Engineer: The site on this Roadblock/LAMTOR2 domain-containing protein, from an Anaerolineaceae bacterium, mixes charged and polar side chains with aliphatic and aromatic ones. How does an antibody Fv cover the greasy parts without burying polar groups unpaired?

The target sequence is: MEEQNTKSGSHELVQILVEMNQEGGFPISILTDSQGLAIASASSEGFNADKQSAVVAFIQKTAVQVSKQLGFSASEEISLLDADGKHLICRSFKSGGYDLILSVMIPDRSSPYRRVTSAAINKIINVWKNYWK

The starting Fv is: VH: QVQLQQSGPELVKPGVSVKISCKASGYTFTSYGIYWVKQRPGQGLEWIGWIFPSSGYTKYNEKFKGKATLTADTSSSTASMQLSSLTSEDSAVYFCARIVRDALDYWGQGTSVTVSS VL: DIVLTQSPASLAVSLGQRATISCRASESLLFIRNNDLNWYQQKPGQPPKLLIYRASNLESGIPARFSGSGSRTDFTLTINPVEADDVATYYCQQVKDEPYTFGSGTKLEIK

Analyst: That depends on where each side chain lands. All structures and outcomes here come from computed models, and none is confirmed by experiment. Numbering is sequential along each chain; binder residues carry VH or VL, and the others are the target's. Initially, VH surrounds His11 and follows its helix to Glu19, while VL CDR-L1 meets Ile39, Tyr98 and the region around Trp132.

Engineer: What happens with asparagine in place of VH Ser55 and tryptophan in place of both VL Ile32 and VL Asn34?

Analyst: The mutant is a poorer predicted binder. VL Ile32 normally nestles among Ile39, Tyr98, Trp128 and Trp132, VL Asn34 hydrogen-bonds to the Tyr131 backbone, and VH Ser55 grazes Val18 and Gln22. The mutant has no reliable placement. Two tryptophans may crowd the site, but no edit can be singled out.

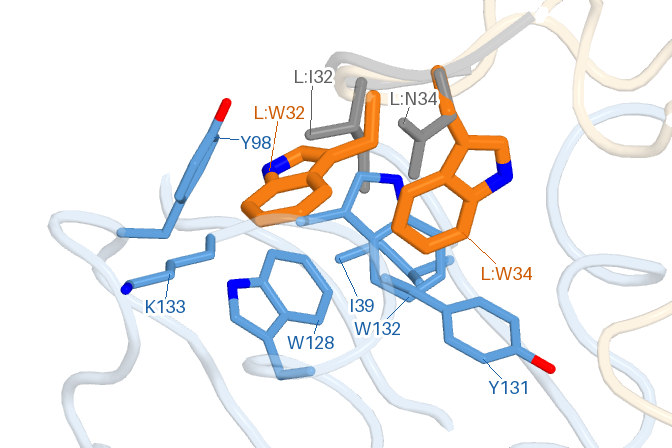
Tryptophans in place of VL Ile32 and VL Asn34, overlaid on the earlier pose near Ile39, Tyr131 and Trp132, with old side chains gray, new ones orange and target residues blue. Throughout, dashed lines are the polar contacts of just the one model drawn; some don't hold up in repeat predictions, and the text doesn't count them.

Engineer: And arginine alone in place of VL Ile32?

Analyst: Predicted affinity falls, and the binding mode is again uncertain. Isoleucine's hydrophobic neighbors probably make poor company for a long, charged side chain. The starting Fv remains the best design so far.

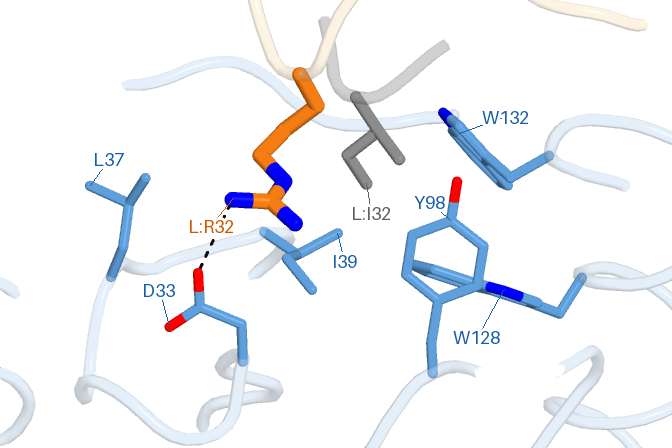
Arginine in place of VL Ile32, with Ile39, Tyr98, Trp128 and Trp132.

Engineer: What about lysine in place of VH Ser54?

Analyst: That is a predicted gain. In CDR-H2, serine's hydrogen bond to Glu19 gives way to a salt bridge, and the lysine also lies against that glutamate. Charge pairing plausibly outweighs a lost contact between VL Arg33 and Trp132. This becomes the best design so far.

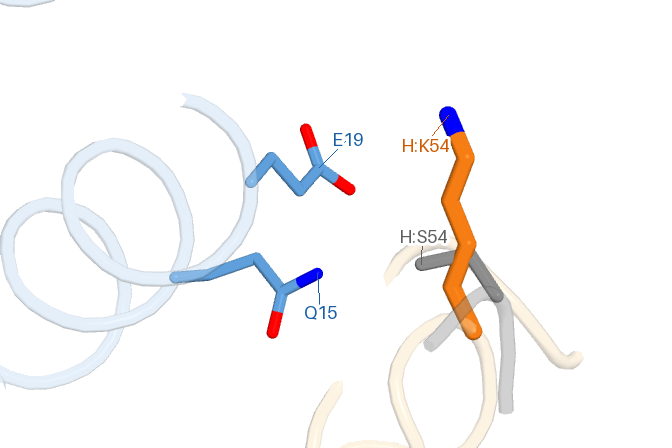
Lysine in place of VH Ser54, with Gln15 and Glu19.

Engineer: Suppose leucine goes in place of both VH Lys54 and VH Arg101, with tyrosine in place of VL Asp36.

Analyst: The combination is predicted to be deleterious. Where the arginine only skims Tyr131, VH Leu101 contacts Asn130 and Tyr131, and its backbone hydrogen-bonds to Glu12. VL Tyr36 and VH Asp102 also pick up Tyr131. However, VH Leu54 touches Glu19 without a salt bridge. That is a plausible cost, though the edits are not separated, and the lysine stays.

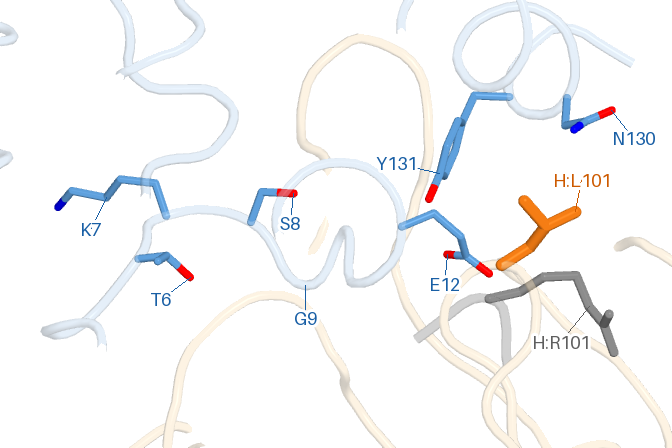
Leucine in place of VH Arg101, with Glu12, Asn130 and Tyr131.

Engineer: Does glycine in place of VL Tyr53 matter?

Analyst: It is predicted to be neutral. Neither residue makes a lasting target contact from this framework position, and the tyrosine is retained.

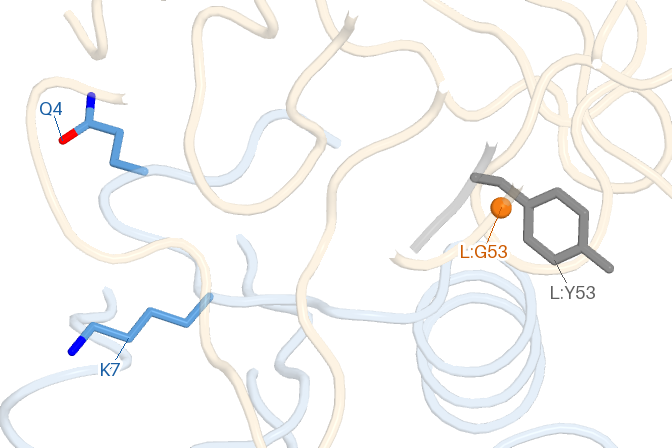
Glycine in place of VL Tyr53, with Gln4 and Lys7.

Engineer: How does valine in place of VH Ser55 fare?

Analyst: Predicted affinity rises. Serine only brushes Val18 and Gln22, whereas valine rests against both, so a little nonpolar bulk seems to fill the gap. Elsewhere, Gln15 gains a hydrogen bond from the VH Gly33 backbone and a contact with VH Trp50, and VH Asp102 hydrogen-bonds to Tyr131. The valine joins VH Lys54 in the best design so far.

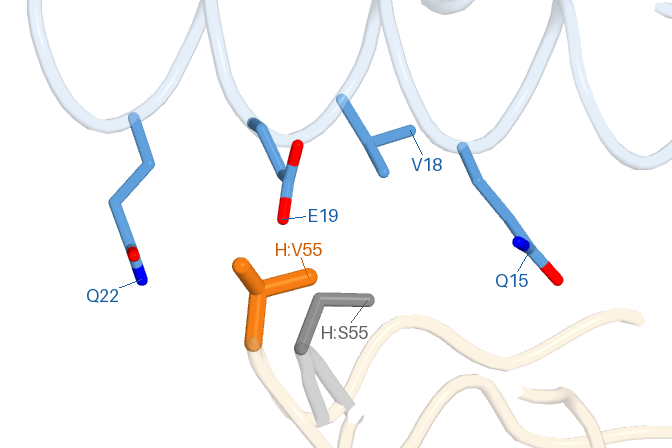
Valine in place of VH Ser55, with Val18, Glu19 and Gln22.

Engineer: What does phenylalanine in place of VH Lys59 do?

Analyst: It brings a predicted loss. The lysine has no stable partner in this design, while the ring reaches Gln4 and Val14, and nearby VH tyrosines pick up Glu3 and Gln4. But VH Tyr57 leaves Val14, and the backbone hydrogen bond between VL Val95 and Gly9 disappears. The new contacts may come at the expense of better ones.

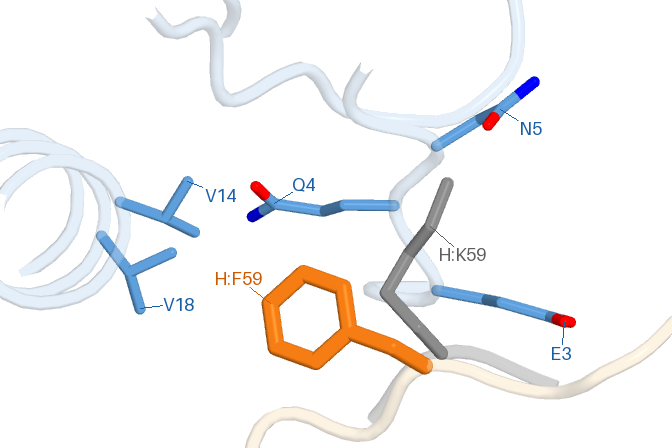
Phenylalanine in place of VH Lys59, with Glu3, Gln4 and Val14.

Engineer: And valine in place of VL Phe31?

Analyst: This mutant is a poorer predicted binder. Phenylalanine leans on Ile39, but valine manages only a glancing contact with Trp132. The pose shifts, parting VL Asn34 from Tyr131 and VL Val95 from Gly9. The ring's reach probably helps seat CDR-L1.

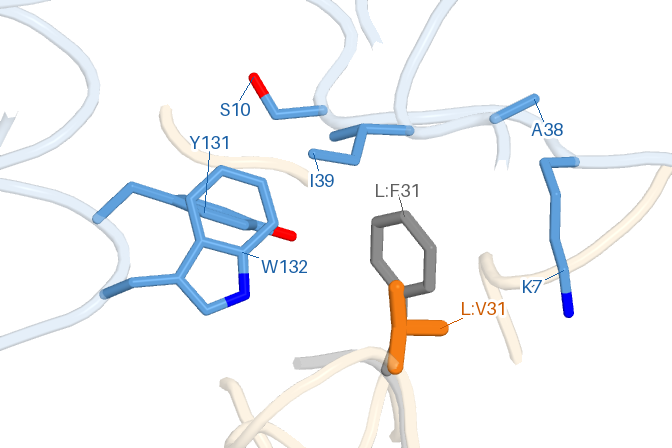
Valine in place of VL Phe31, with Ile39, Tyr131 and Trp132.

Engineer: Consider phenylalanine in place of VH Asp102, histidine in place of VL Ile32 and leucine in place of VL Asp97.

Analyst: Predicted affinity falls sharply, and no trustworthy pose emerges. In CDR-H3, VH Asp102 hydrogen-bonds to the backbone of Ser10 and His11 and to the His11 and Tyr131 side chains, which phenylalanine's ring cannot reproduce. Histidine also brings polarity to the hydrophobic seat of VL Ile32. VL Asp97 only skirts Thr6 through Ser8, so the first two edits are likelier causes, though neither is isolated.

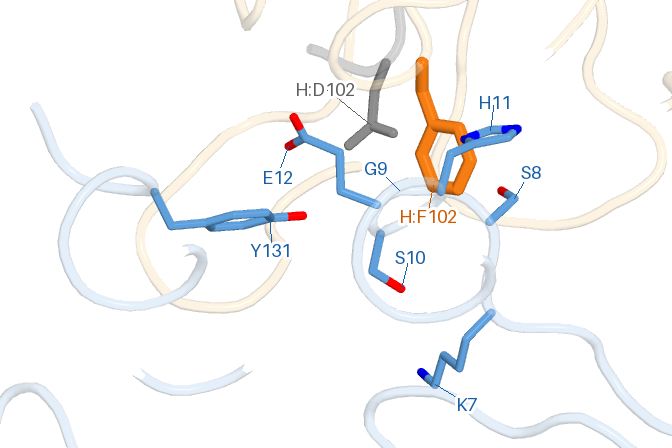
Phenylalanine in place of VH Asp102, overlaid on the earlier pose near Ser10, His11 and Tyr131.

Engineer: What comes of serine in place of VH Phe52?

Analyst: The edit is predicted to be deleterious. The ring spans Gln15, Val18 and Glu19, while serine offers just a hydrogen bond to Gln15. VH Tyr35 loses its hydrogen bond to His11, and contacts around Tyr131 and Trp132 reshuffle. The new bond apparently cannot make up for the lost surface.

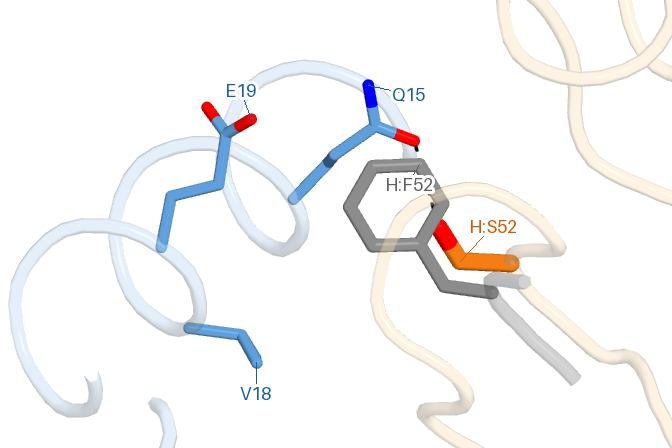
Serine in place of VH Phe52, with Gln15, Val18 and Glu19.

Engineer: And asparagine in place of VH Phe52?

Analyst: The predicted loss is large. Asparagine touches Gln15 and hydrogen-bonds to Glu19, but both it and VH Val55 are out of contact with Val18. The hydrogen bonds from VH Tyr35 to His11 and VL Val95 to Gly9 also go. Both replacements suggest that this stretch of helix prefers a broad nonpolar face to a small polar group.

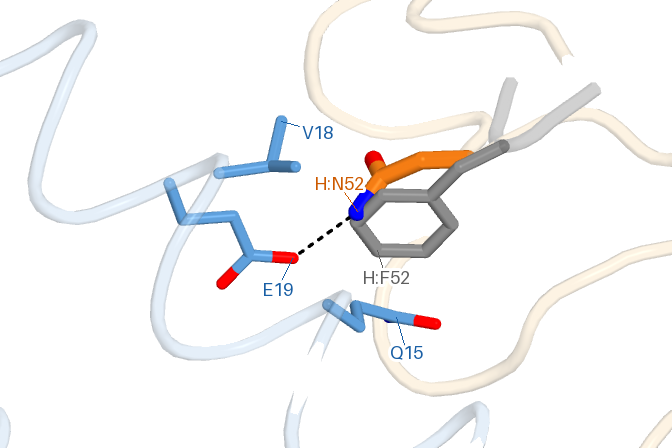
Asparagine in place of VH Phe52, with Gln15, Val18 and Glu19.

Engineer: What about proline in place of VH Ile99?

Analyst: Predicted affinity falls. Isoleucine sits against His11, which proline hardly reaches. Contacts with Val14, Tyr131 and Gly9 are lost elsewhere, so proline's constrained backbone may also disturb how the loops sit.

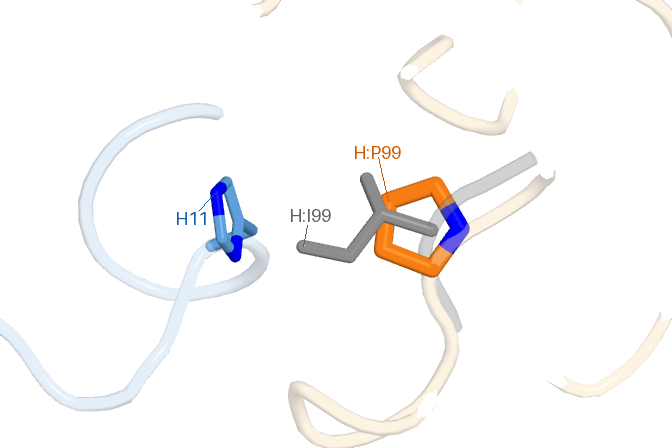
Proline in place of VH Ile99, with His11.

Engineer: Take leucine in place of VL Asn34, lysine in place of VL Asp36 and aspartate in place of VL Glu98.

Analyst: Together they make a better predicted binder. In this design asparagine contacts Tyr131; leucine covers both Tyr131 and Trp132, a natural match for aromatic rings. Lysine hydrogen-bonds to the backbone of Gly9, which aspartate only grazes, although VL Val95 loses its own bond there. VL Asp98 gives up a faint contact with Thr6, and VH Tyr57 gains a hydrogen bond to that threonine. Credit cannot be divided, and all three edits enter the best design so far.

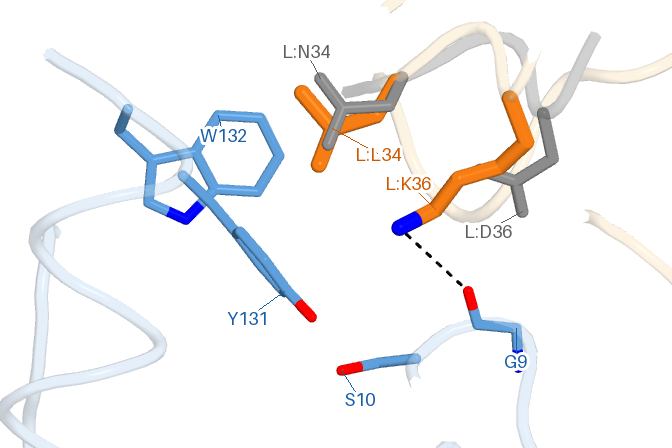
Leucine in place of VL Asn34 and lysine in place of VL Asp36, with Gly9, Tyr131 and Trp132.

Engineer: What happens with proline in place of VH Tyr35, tryptophan in place of VH Tyr57 and glycine in place of VH Asp102?

Analyst: That is a far poorer predicted binder, with no dependable placement. VH Tyr35 and VH Asp102 both hydrogen-bond to His11, and neither replacement has a polar side chain to offer. VH Tyr57 bonds to Thr6 and lies along Val14 and Val18. Stripping His11 of partners is a likely cause, but the tryptophan may contribute too.

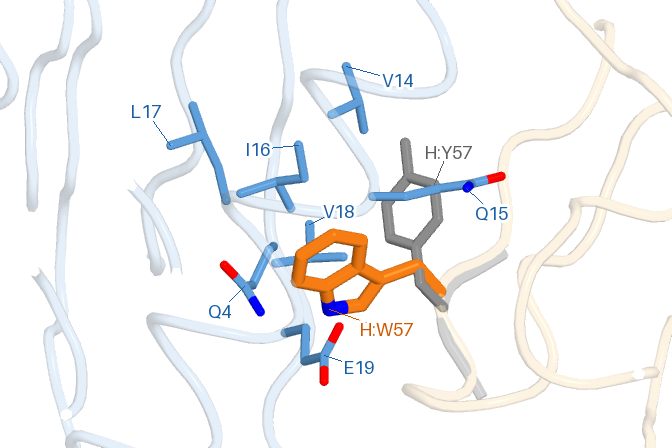
Tryptophan in place of VH Tyr57, overlaid on the earlier pose near Val14, Gln15 and Val18.

Engineer: How does proline in place of VL Phe31 fare?

Analyst: It is predicted to be deleterious. Phenylalanine now contacts Gly9 and Ile39, whereas proline merely brushes Leu37. As with valine, a smaller nonpolar residue seems unable to reach Ile39.

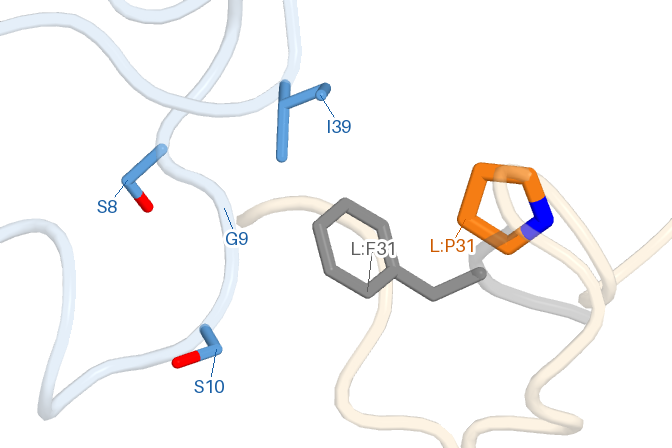
Proline in place of VL Phe31, with Gly9, Ser10 and Ile39.

Engineer: And serine in place of VH Tyr32?

Analyst: Predicted affinity is essentially unchanged. Tyrosine only skims Glu12 and Gln15, and serine still skims Gln15, so this CDR-H1 ring appears peripheral. The edit is not carried forward.

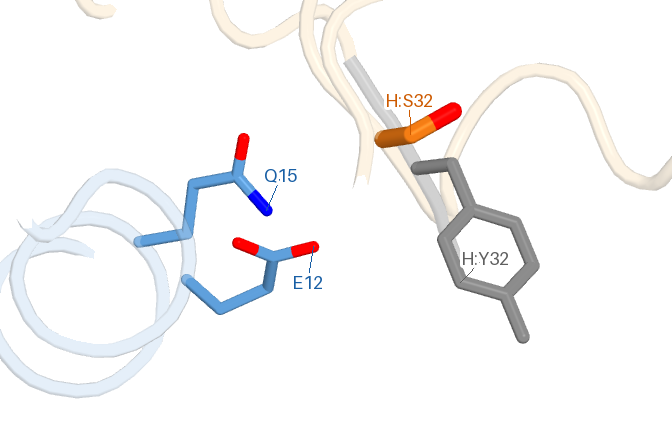
Serine in place of VH Tyr32, with Glu12 and Gln15.

Engineer: Which design is best overall?

Analyst: The one with VH Lys54 and Val55 plus VL Leu34, Lys36 and Asp98. It is a far better predicted binder than the starting Fv, though its modelled interface is only moderately certain.

Its sequence is: VH: QVQLQQSGPELVKPGVSVKISCKASGYTFTSYGIYWVKQRPGQGLEWIGWIFPKVGYTKYNEKFKGKATLTADTSSSTASMQLSSLTSEDSAVYFCARIVRDALDYWGQGTSVTVSS VL: DIVLTQSPASLAVSLGQRATISCRASESLLFIRLNKLNWYQQKPGQPPKLLIYRASNLESGIPARFSGSGSRTDFTLTINPVEADDVATYYCQQVKDDPYTFGSGTKLEIK

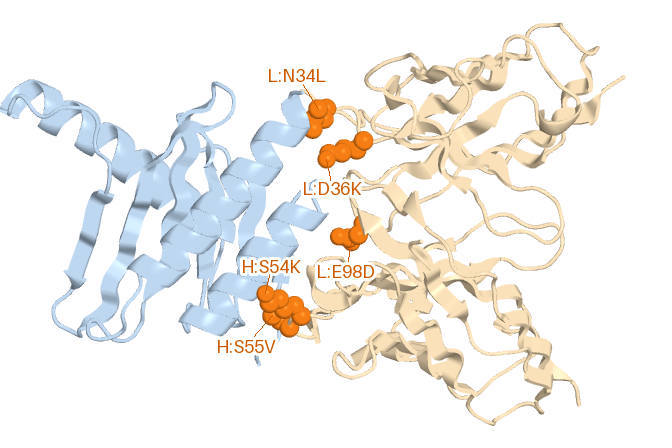
The final complex, with the target pale blue, the binder pale orange and side chains that differ from the start as orange spheres.

Engineer: So what does this target want from a binder?

Analyst: The predictions favor enclosing His11, with VH Tyr35 and Asp102 as hydrogen-bond partners and VH Trp50, VH Ile99 and VL Tyr100 as walls. Along that helix, they favor an aromatic ring at VH 52, a compact nonpolar residue at VH 55 and a positive charge at VH 54 for Glu19, although that lysine also lies near the like-charged Lys123.

Around Ile39 and the target's aromatic cluster, they favor phenylalanine at VL 31 and isoleucine at VL 32. Leucine at VL 34 and a lysine reaching Gly9 from VL 36 are supported only as part of a combined change. They argue against shrinking VH Phe52 or VL Phe31, putting charge at VL 32 or proline at VH 99, and trading established hydrogen bonds for extra nonpolar contact.